Fitting an antibody to an Acinetobacter DUF2171 protein

This site on a DUF2171 domain-containing protein from Acinetobacter poses a problem of mixed chemistry. A loop of mostly small residues lies between strands bearing aliphatic and charged side chains and a polar, charged helix. A binder has to cover the nonpolar surface without stranding those charges away from water.

The target sequence was: MTTINVENIKSHADVIASCGTKVGEVDHLQGSDQIKLTKHGDGHHHLIPVSWVGEITDNKIVLTKDSQEVKDTWVEV

The starting antibody Fv, with heavy-chain and light-chain variable domains, was: VH: EVQLVESGAEVKKPGSSVKVSCKASGDGATEITTSWVRQAPGQGLEWMGGIIYLLDRTNYAQKFQGRVTITADESTSTAYMELSSLRSEDTAVYYCARLLLYEDEETGEVTEGIVWGQGTTVTVSS VL: QSALTQPASVSGSLGQSVTISCTGSSSDVGYSSIISWYQQHPGKAPNLMIYDTKRASGVSNRFSGSKSGNTASLTISGLQAEDEADYYCSSHGLFGALVFGGGTKLTVL

Modelled complex:
């Protein structure tokens, strides 16, 4: 079981879907279980759950979901 | 509009190594990954490994772990695959396949594309 | 690693439609999976036809892709002689990993 240390989720880190595509950058951790992403090209911020994080490497947040699933299920804010 | 050109065919002896290159030409796309896929005569497609450019990270199929090395030179848009300790079973056509993102400058629309090299025939014979 | 199952062959007459299936586990062909389809003519490199459910640039609208359950499907309508080729599905996994189906030979009658 992989344990993610949320302290390693840093502002401005790239968020990379499982397919290798960048889906956003970390704005900040919201509460203990959500990551708010910086404003997307559509003019909105988005939230993703910390539970989607599979790995944190080199200040990059690698998700267990591909870019299509991320965009289909992330929360617009 | 992006094209991939691979290095030329090679004939190798068992126990040697081969290094195949895969160079992109053309504009207008962001390179996401390059995969190396081989096809033995009369057989299907077999993934060997690949590189994710944003992570500078390689991933290898378990079958090839320890024999394959994948590298890239982003300044020339060229990826390389080196397969060592060649055997006759390694005789195949070796393809590179590159995942690209195309962005329409006027609409901002992003679409995915996968472009394949022409293939490099590697023959391993004694 | 995981196998994707395709029929070994399918056939159809000129002007008809055919569907090629690609079945795998829920992790390989589930709702969230990216499935690609490739056409390969003899002696040529594969060519992307469908990425996920979207046609690749320049691909005829006679080609369409869909997913339902653990099965992805490629449908070719209005069959033409040049559609005779091998067709492969692939599933995109973590860190750029790819899983290929065994391929399907399409014969146009």
């Amino acid at each position: 079981m992989t344990t993610i240390n949320v302290e390693n989720i840093k502002s401005h880190a790239d968020v990379i879907a499982s397919c290798g595509t960048k889906v956003g950058e970390v704005d900040h951790l919201q509460g203990s279980d959500q990551i708010k992403l910086t404003k997307h090209g559509d003019g909105h911020h988005h939230l993703i759950p910390v539970s989607w994080v599979g790995e944190i490497t080199d200040n990059k947040i690698v998700l267990t979901k591909d870019s299509q699933e991320v965009k289909d299920t992330w929360v617009e804010v | 509009e992006v094209q991939l050109v691979e290095s030329g065919a090679e004939v190798k002896k068992p126990g040697s190594s081969v290094k195949v290159s895969c160079k992109a030409s053309g504009d207008g796309a962001t390179e996401i990954t390059t995969s190396w896929v081989r096809q033995a005569p009369g057989q299907g497609l077999e993934w060997m490994g690949g590189i994710i450019y944003l992570l500078d990270r390689t991933n290898y199929a378990q079958k090839f772990q320890g024999r394959v090395t994948i590298t890239a030179d982003e300044s020339t848009s060229t990826a390389y695959m080196e397969l060592s300790s060649l055997r006759s079973e390694d005789t195949a056509v070796y393809y590179c396949a590159r995942l690209l993102l195309y962005e329409d400058e006027e609409t901002g629309e992003v679409t995915e594309g996968i472009v394949w090299g022409q293939g490099t025939t590697v023959t391993v014979s004694s | 690693q995981s196998a994707l199952t395709q029929p070994a062959s399918v056939s159809g007459s000129l002007g008809q439609s055919v569907t090629i299936s690609c079945t795998g586990s829920s992790s390989d062909v589930g709702y969230s999976s990216i499935i690609s389809w490739y056409q390969q003519h003899p002696g040529k490199a594969p060519n992307l036809m469908i990425y996920d459910t979207k046609r690749a640039s320049g691909v005829s609208n006679r080609f369409s892709g869909s997913k339902s359950g653990n099965t992805a499907s490629l449908t070719i309508s209005g069959l033409q002689a040049e559609d005779e080729a091998d067709y492969y599905c692939s599933s995109h996994g973590l860190f750029g990993a790819l899983v290929f189906g065994g391929g399907t030979k399409l014969t146009v009658l």

Structures and outcomes were computed rather than measured, with each variant judged by how a structure prediction model scored its interface. Numbering runs sequentially along each chain.

Light-chain G93N, in CDR-L3, underperformed the starting design in silico. The glycine had only grazed target S18, and with asparagine the complex could not be placed reliably. The loop may have needed glycine's small size or backbone freedom, and the start remained the working design.

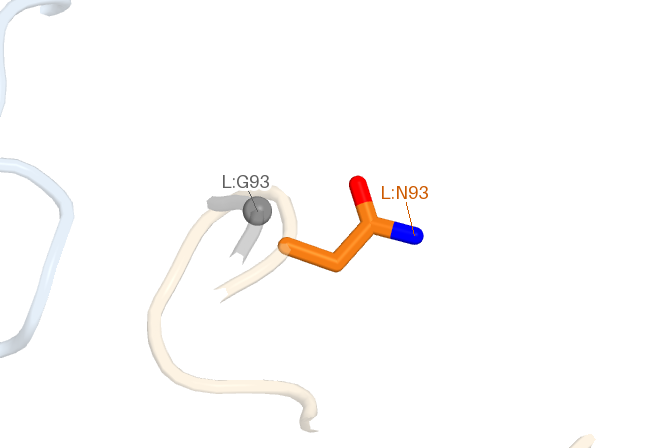
Light-chain G93N, with the old side chain gray and the new one orange; target residues, blue in close-ups, are too distant to be drawn here. Each close-up shows one of several predicted models, with close polar atoms joined by dashes; the discussion ignores those that don't recur across predictions.

Heavy-chain R57K, in CDR-H2, was inferior by the score. Arginine had formed a salt bridge with target E55, whereas the lysine variant gave no dependable pose. Positive charge alone was apparently insufficient, perhaps because the pairing needed arginine's reach and broad guanidinium group.

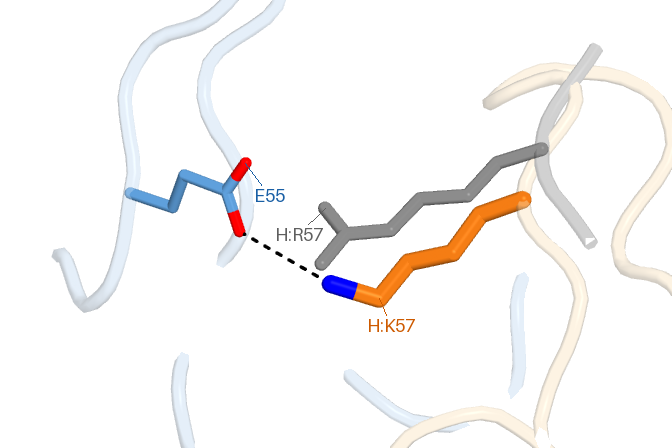
Heavy-chain R57K with target E55.

Light-chain F95Y, in CDR-L3, scored about level and was not kept. Phenylalanine had rested against target V62, its backbone hydrogen-bonded to that of target S18. Tyrosine retained the packing but bonded to target E55 instead, seemingly an even exchange.

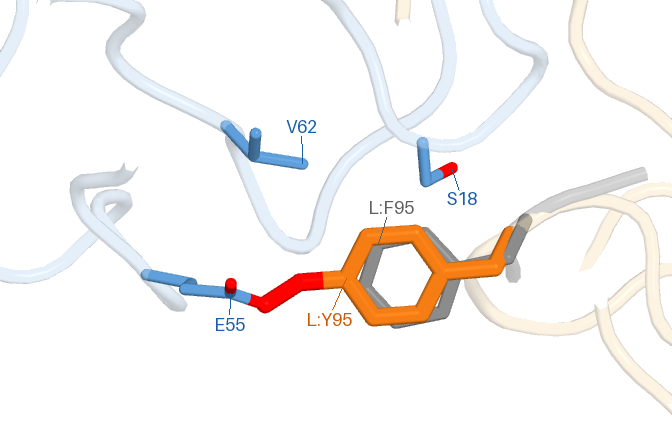
Light-chain F95Y with target S18, E55 and V62.

With heavy-chain T33Y, in CDR-H1, the variant underperformed in silico. Threonine had made only glancing contact with target C19, and tyrosine left the docking uncertain. There was probably too little room for a ring beside the target loop.

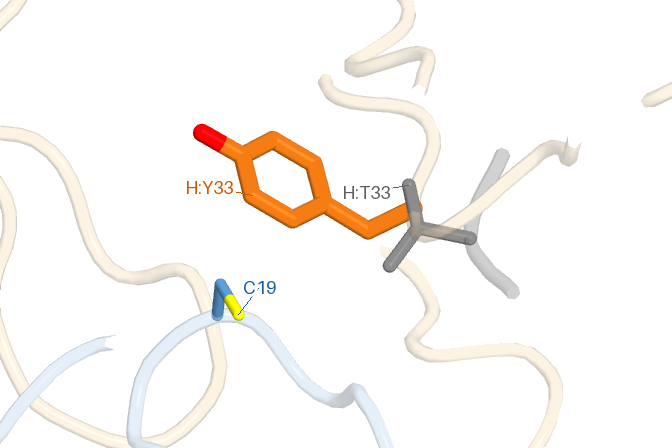
Heavy-chain T33Y with target C19.

The CDR-H2 replacement heavy-chain L55F proved inferior by the score. Leucine had nestled among target I16, K60 and V62 on the strands, while phenylalanine yielded no trustworthy pose. Both are hydrophobic, so the patch likely preferred the shape of a branched side chain to a larger, flat ring.

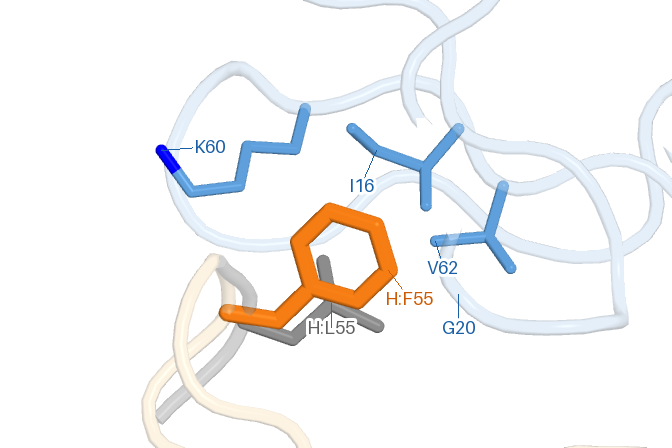
Heavy-chain L55F, laid onto the earlier design's pose, with target I16, G20, K60 and V62.

Heavy-chain V110E, in CDR-H3, outperformed the working design in silico. Valine had made no consistent contact, but glutamate formed a salt bridge with K71 on the target helix. Giving an idle position a complementary charge plausibly explained the gain, and the replacement was carried forward.

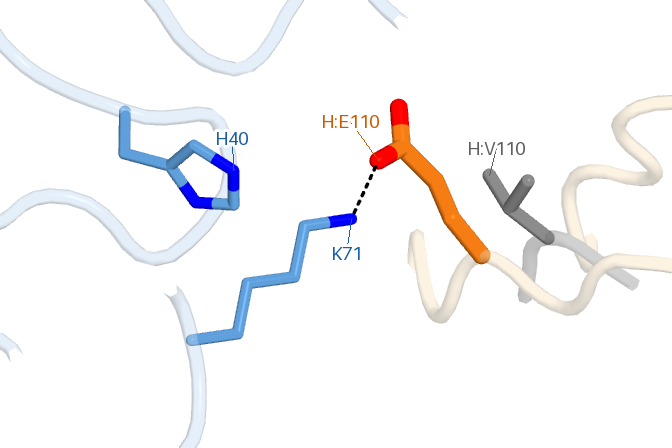
Heavy-chain V110E with target H40 and K71.

Light-chain I34A, in CDR-L1, was far superior by the score. Isoleucine had leaned on target D66 and made a backbone hydrogen bond to it; alanine merely brushed target D66, Q68 and E69. Elsewhere, however, heavy-chain L101 and E112 settled against target T21, and light-chain Y51 against target Q68. The bulky isoleucine may have propped the surfaces apart despite its own contacts. Alanine joined the working design.

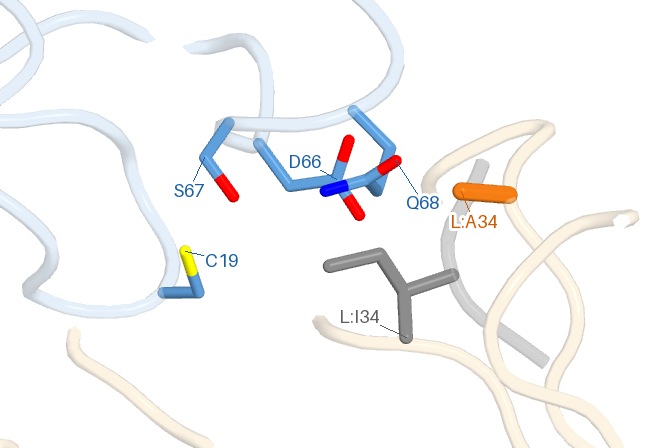
Light-chain I34A with target C19, D66, S67 and Q68.

Heavy-chain T33N underperformed by a wide margin in silico. Where threonine had skimmed target C19, asparagine hydrogen-bonded to the backbone of target G20. But heavy-chain I32 lost its packing against that glycine, and heavy-chain E112 left target T21 for S67 and Q68 on the helix. The new bond seemed to come at the cost of the surrounding fit.

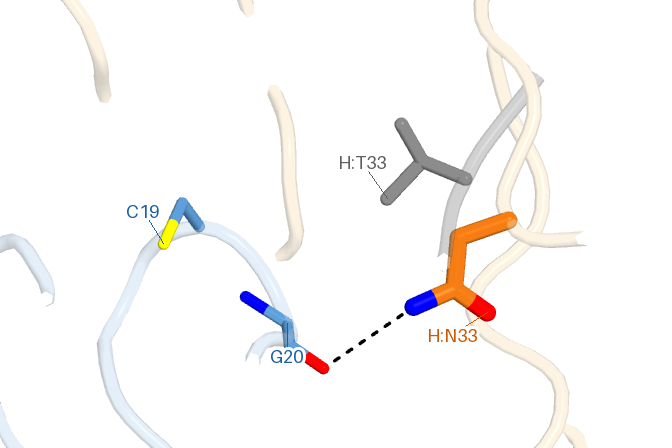
Heavy-chain T33N with target C19 and G20.

Light-chain F95L left the score essentially unchanged and was set aside. Leucine preserved the backbone bond to target S18 but gave up the ring's packing against target E55 and V62, suggesting that this packing contributed little.

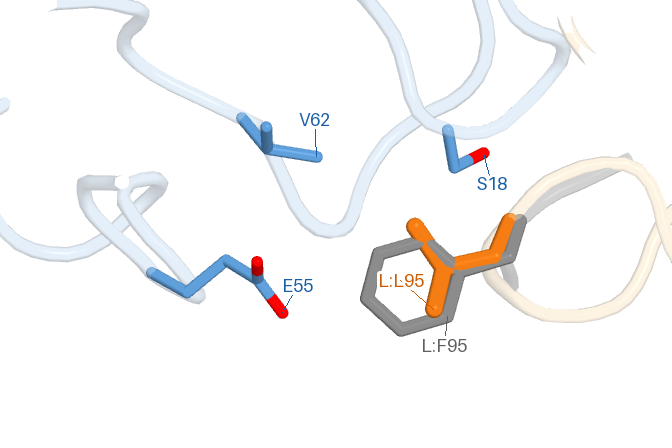
Light-chain F95L with target S18, E55 and V62.

Heavy-chain E110D performed comparably to the working design in silico. The shorter aspartate scarcely reached target K71, so the salt bridge was lost with no evident penalty. A nearby negative charge may therefore have mattered more than a precise ion pair. Glutamate stayed.

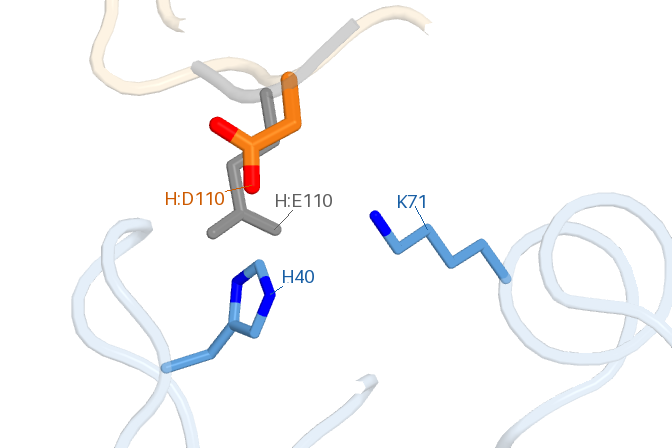
Heavy-chain E110D with target H40 and K71.

Light-chain A34H was about equal by the score, and alanine was retained. In place of alanine's light touches, histidine hydrogen-bonded to target D66 and lay against it and target Q68. Meanwhile heavy-chain L54 came off target I16, and hydrogen bonds from heavy-chain E112 to target Q68 and light-chain S32 to target D66 disappeared. Gains and losses may have cancelled. Since histidine was tolerated, isoleucine's drawback was probably its branched, nonpolar shape more than size alone.

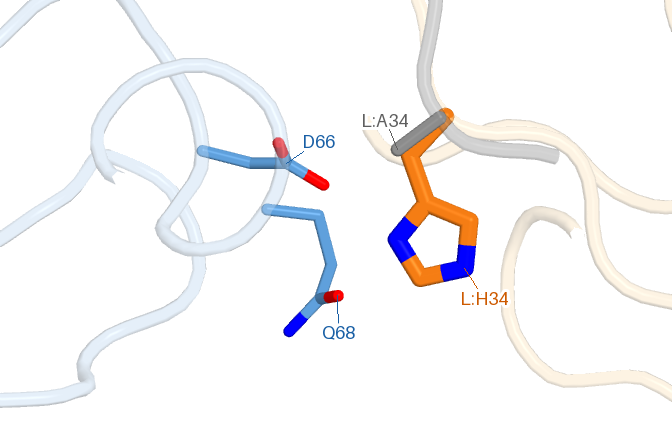
Light-chain A34H with target D66 and Q68.

Heavy-chain I32L, in CDR-H1, came out inferior by the score. Isoleucine had covered target G20 and T21; leucine held only the latter, which heavy-chain L101 no longer packed against. As the two side chains are isomers, the position of the branch likely governed the fit over the target glycine.

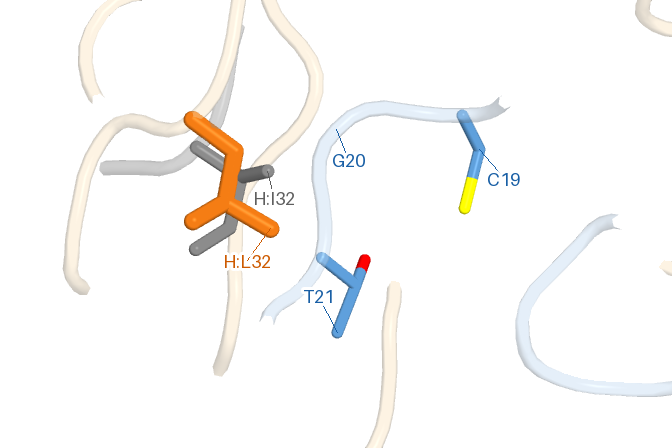
Heavy-chain I32L with target C19, G20 and T21.

The light-chain F95S variant roughly matched the working design in silico and was not adopted. Serine kept only a faint contact with target S18, losing the backbone bond and the packing against target E55 and V62. Heavy-chain E112 also lost its hydrogen bond to target Q68. The contacts did not explain why these losses cost so little.

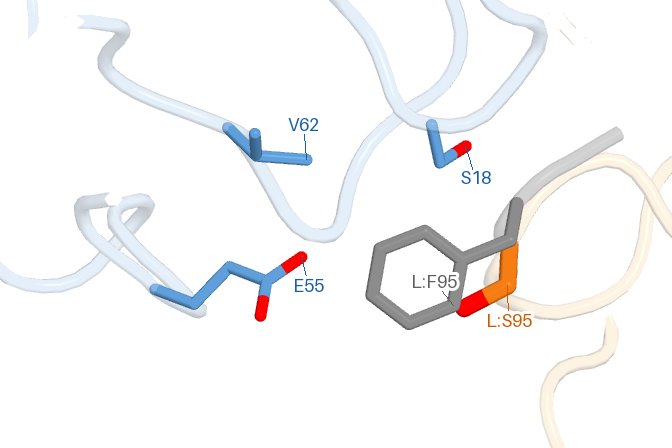
Light-chain F95S with target S18, E55 and V62.

Heavy-chain L99P, in CDR-H3, was far inferior by the score. Leucine had pressed against target C19, whereas proline just grazed target T21. Heavy-chain I32 came off target G20, and target T21 lost both its packing with heavy-chain L101 and its hydrogen bond with heavy-chain E112. A new salt bridge from that glutamate to target K71 did not compensate. Proline, which restricts the backbone and lacks an amide hydrogen, probably distorted CDR-H3 as well as removing a nonpolar contact.

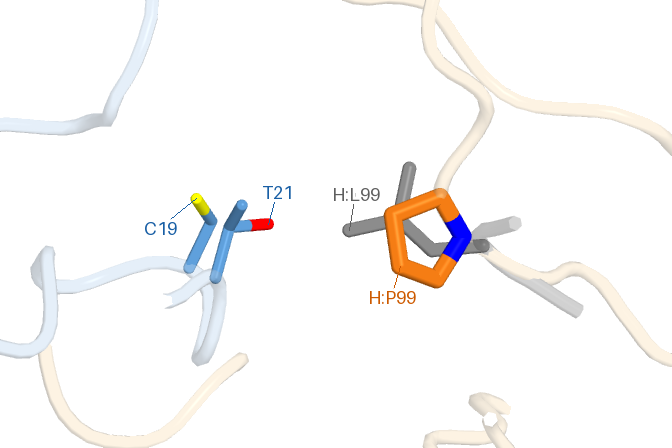
Heavy-chain L99P with target C19 and T21.

Heavy-chain R57N underperformed in silico. Short, neutral asparagine gave up the salt bridge to target E55 and found no lasting partner, although light-chain K54 gained a hydrogen bond to target Q68. Together with the lysine result, this suggested a need for both the charge and the geometry of arginine.

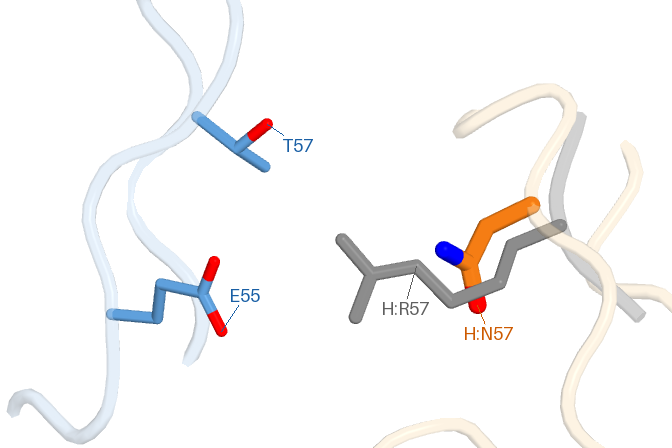
Heavy-chain R57N with target E55 and T57.

Light-chain H92F, in CDR-L3, was superior by the score and was kept. Histidine had packed against target C19, and phenylalanine extended that contact to target D66, with which light-chain A34 gained a backbone hydrogen bond. Heavy-chain L101 lost its packing with target T21, and heavy-chain E112 its bond to target Q68. A slightly larger, less polar ring presumably suited the surface around the cysteine well enough to outweigh those losses.

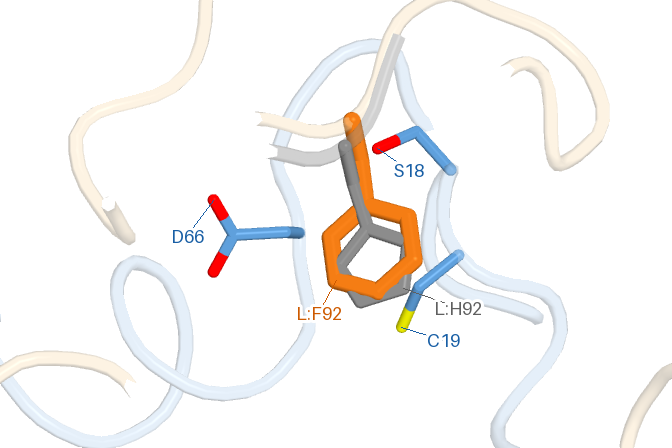
Light-chain H92F with target S18, C19 and D66.

The best design combined heavy-chain V110E with light-chain I34A/H92F. It far outperformed the start in silico, and its interface was predicted with confidence.

Its sequence was: VH: EVQLVESGAEVKKPGSSVKVSCKASGDGATEITTSWVRQAPGQGLEWMGGIIYLLDRTNYAQKFQGRVTITADESTSTAYMELSSLRSEDTAVYYCARLLLYEDEETGEETEGIVWGQGTTVTVSS VL: QSALTQPASVSGSLGQSVTISCTGSSSDVGYSSAISWYQQHPGKAPNLMIYDTKRASGVSNRFSGSKSGNTASLTISGLQAEDEADYYCSSFGLFGALVFGGGTKLTVL

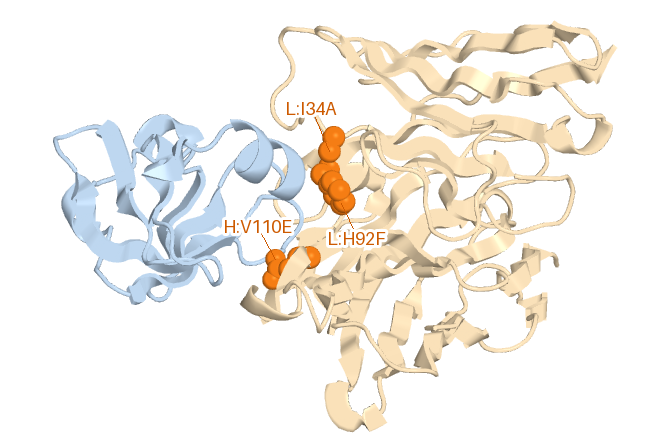
The whole final complex, with the target pale blue, the binder pale orange and the side chains that differ from the start as orange spheres.

For this target, the predictions favor a close nonpolar fit around the loop: heavy-chain I32 over target G20 and T21, with heavy-chain L99 and light-chain F92 against target C19. On the strands, they favor leucine at heavy-chain 55 against target I16, K60 and V62, and arginine at heavy-chain 57 opposite target E55. Toward the helix, they favor an acidic residue at heavy-chain 110 near target K71, and alanine or histidine over isoleucine at light-chain 34 beside target D66. Light-chain 95 accepted aromatic, aliphatic and small polar side chains alike.

The predictions disfavor tyrosine or asparagine in place of heavy-chain T33, asparagine for light-chain G93, proline at heavy-chain 99, and even conservative replacements at heavy-chain 32, 55 and 57. An added hydrogen bond or salt bridge is not expected to help if it comes with a looser hold on the target loop.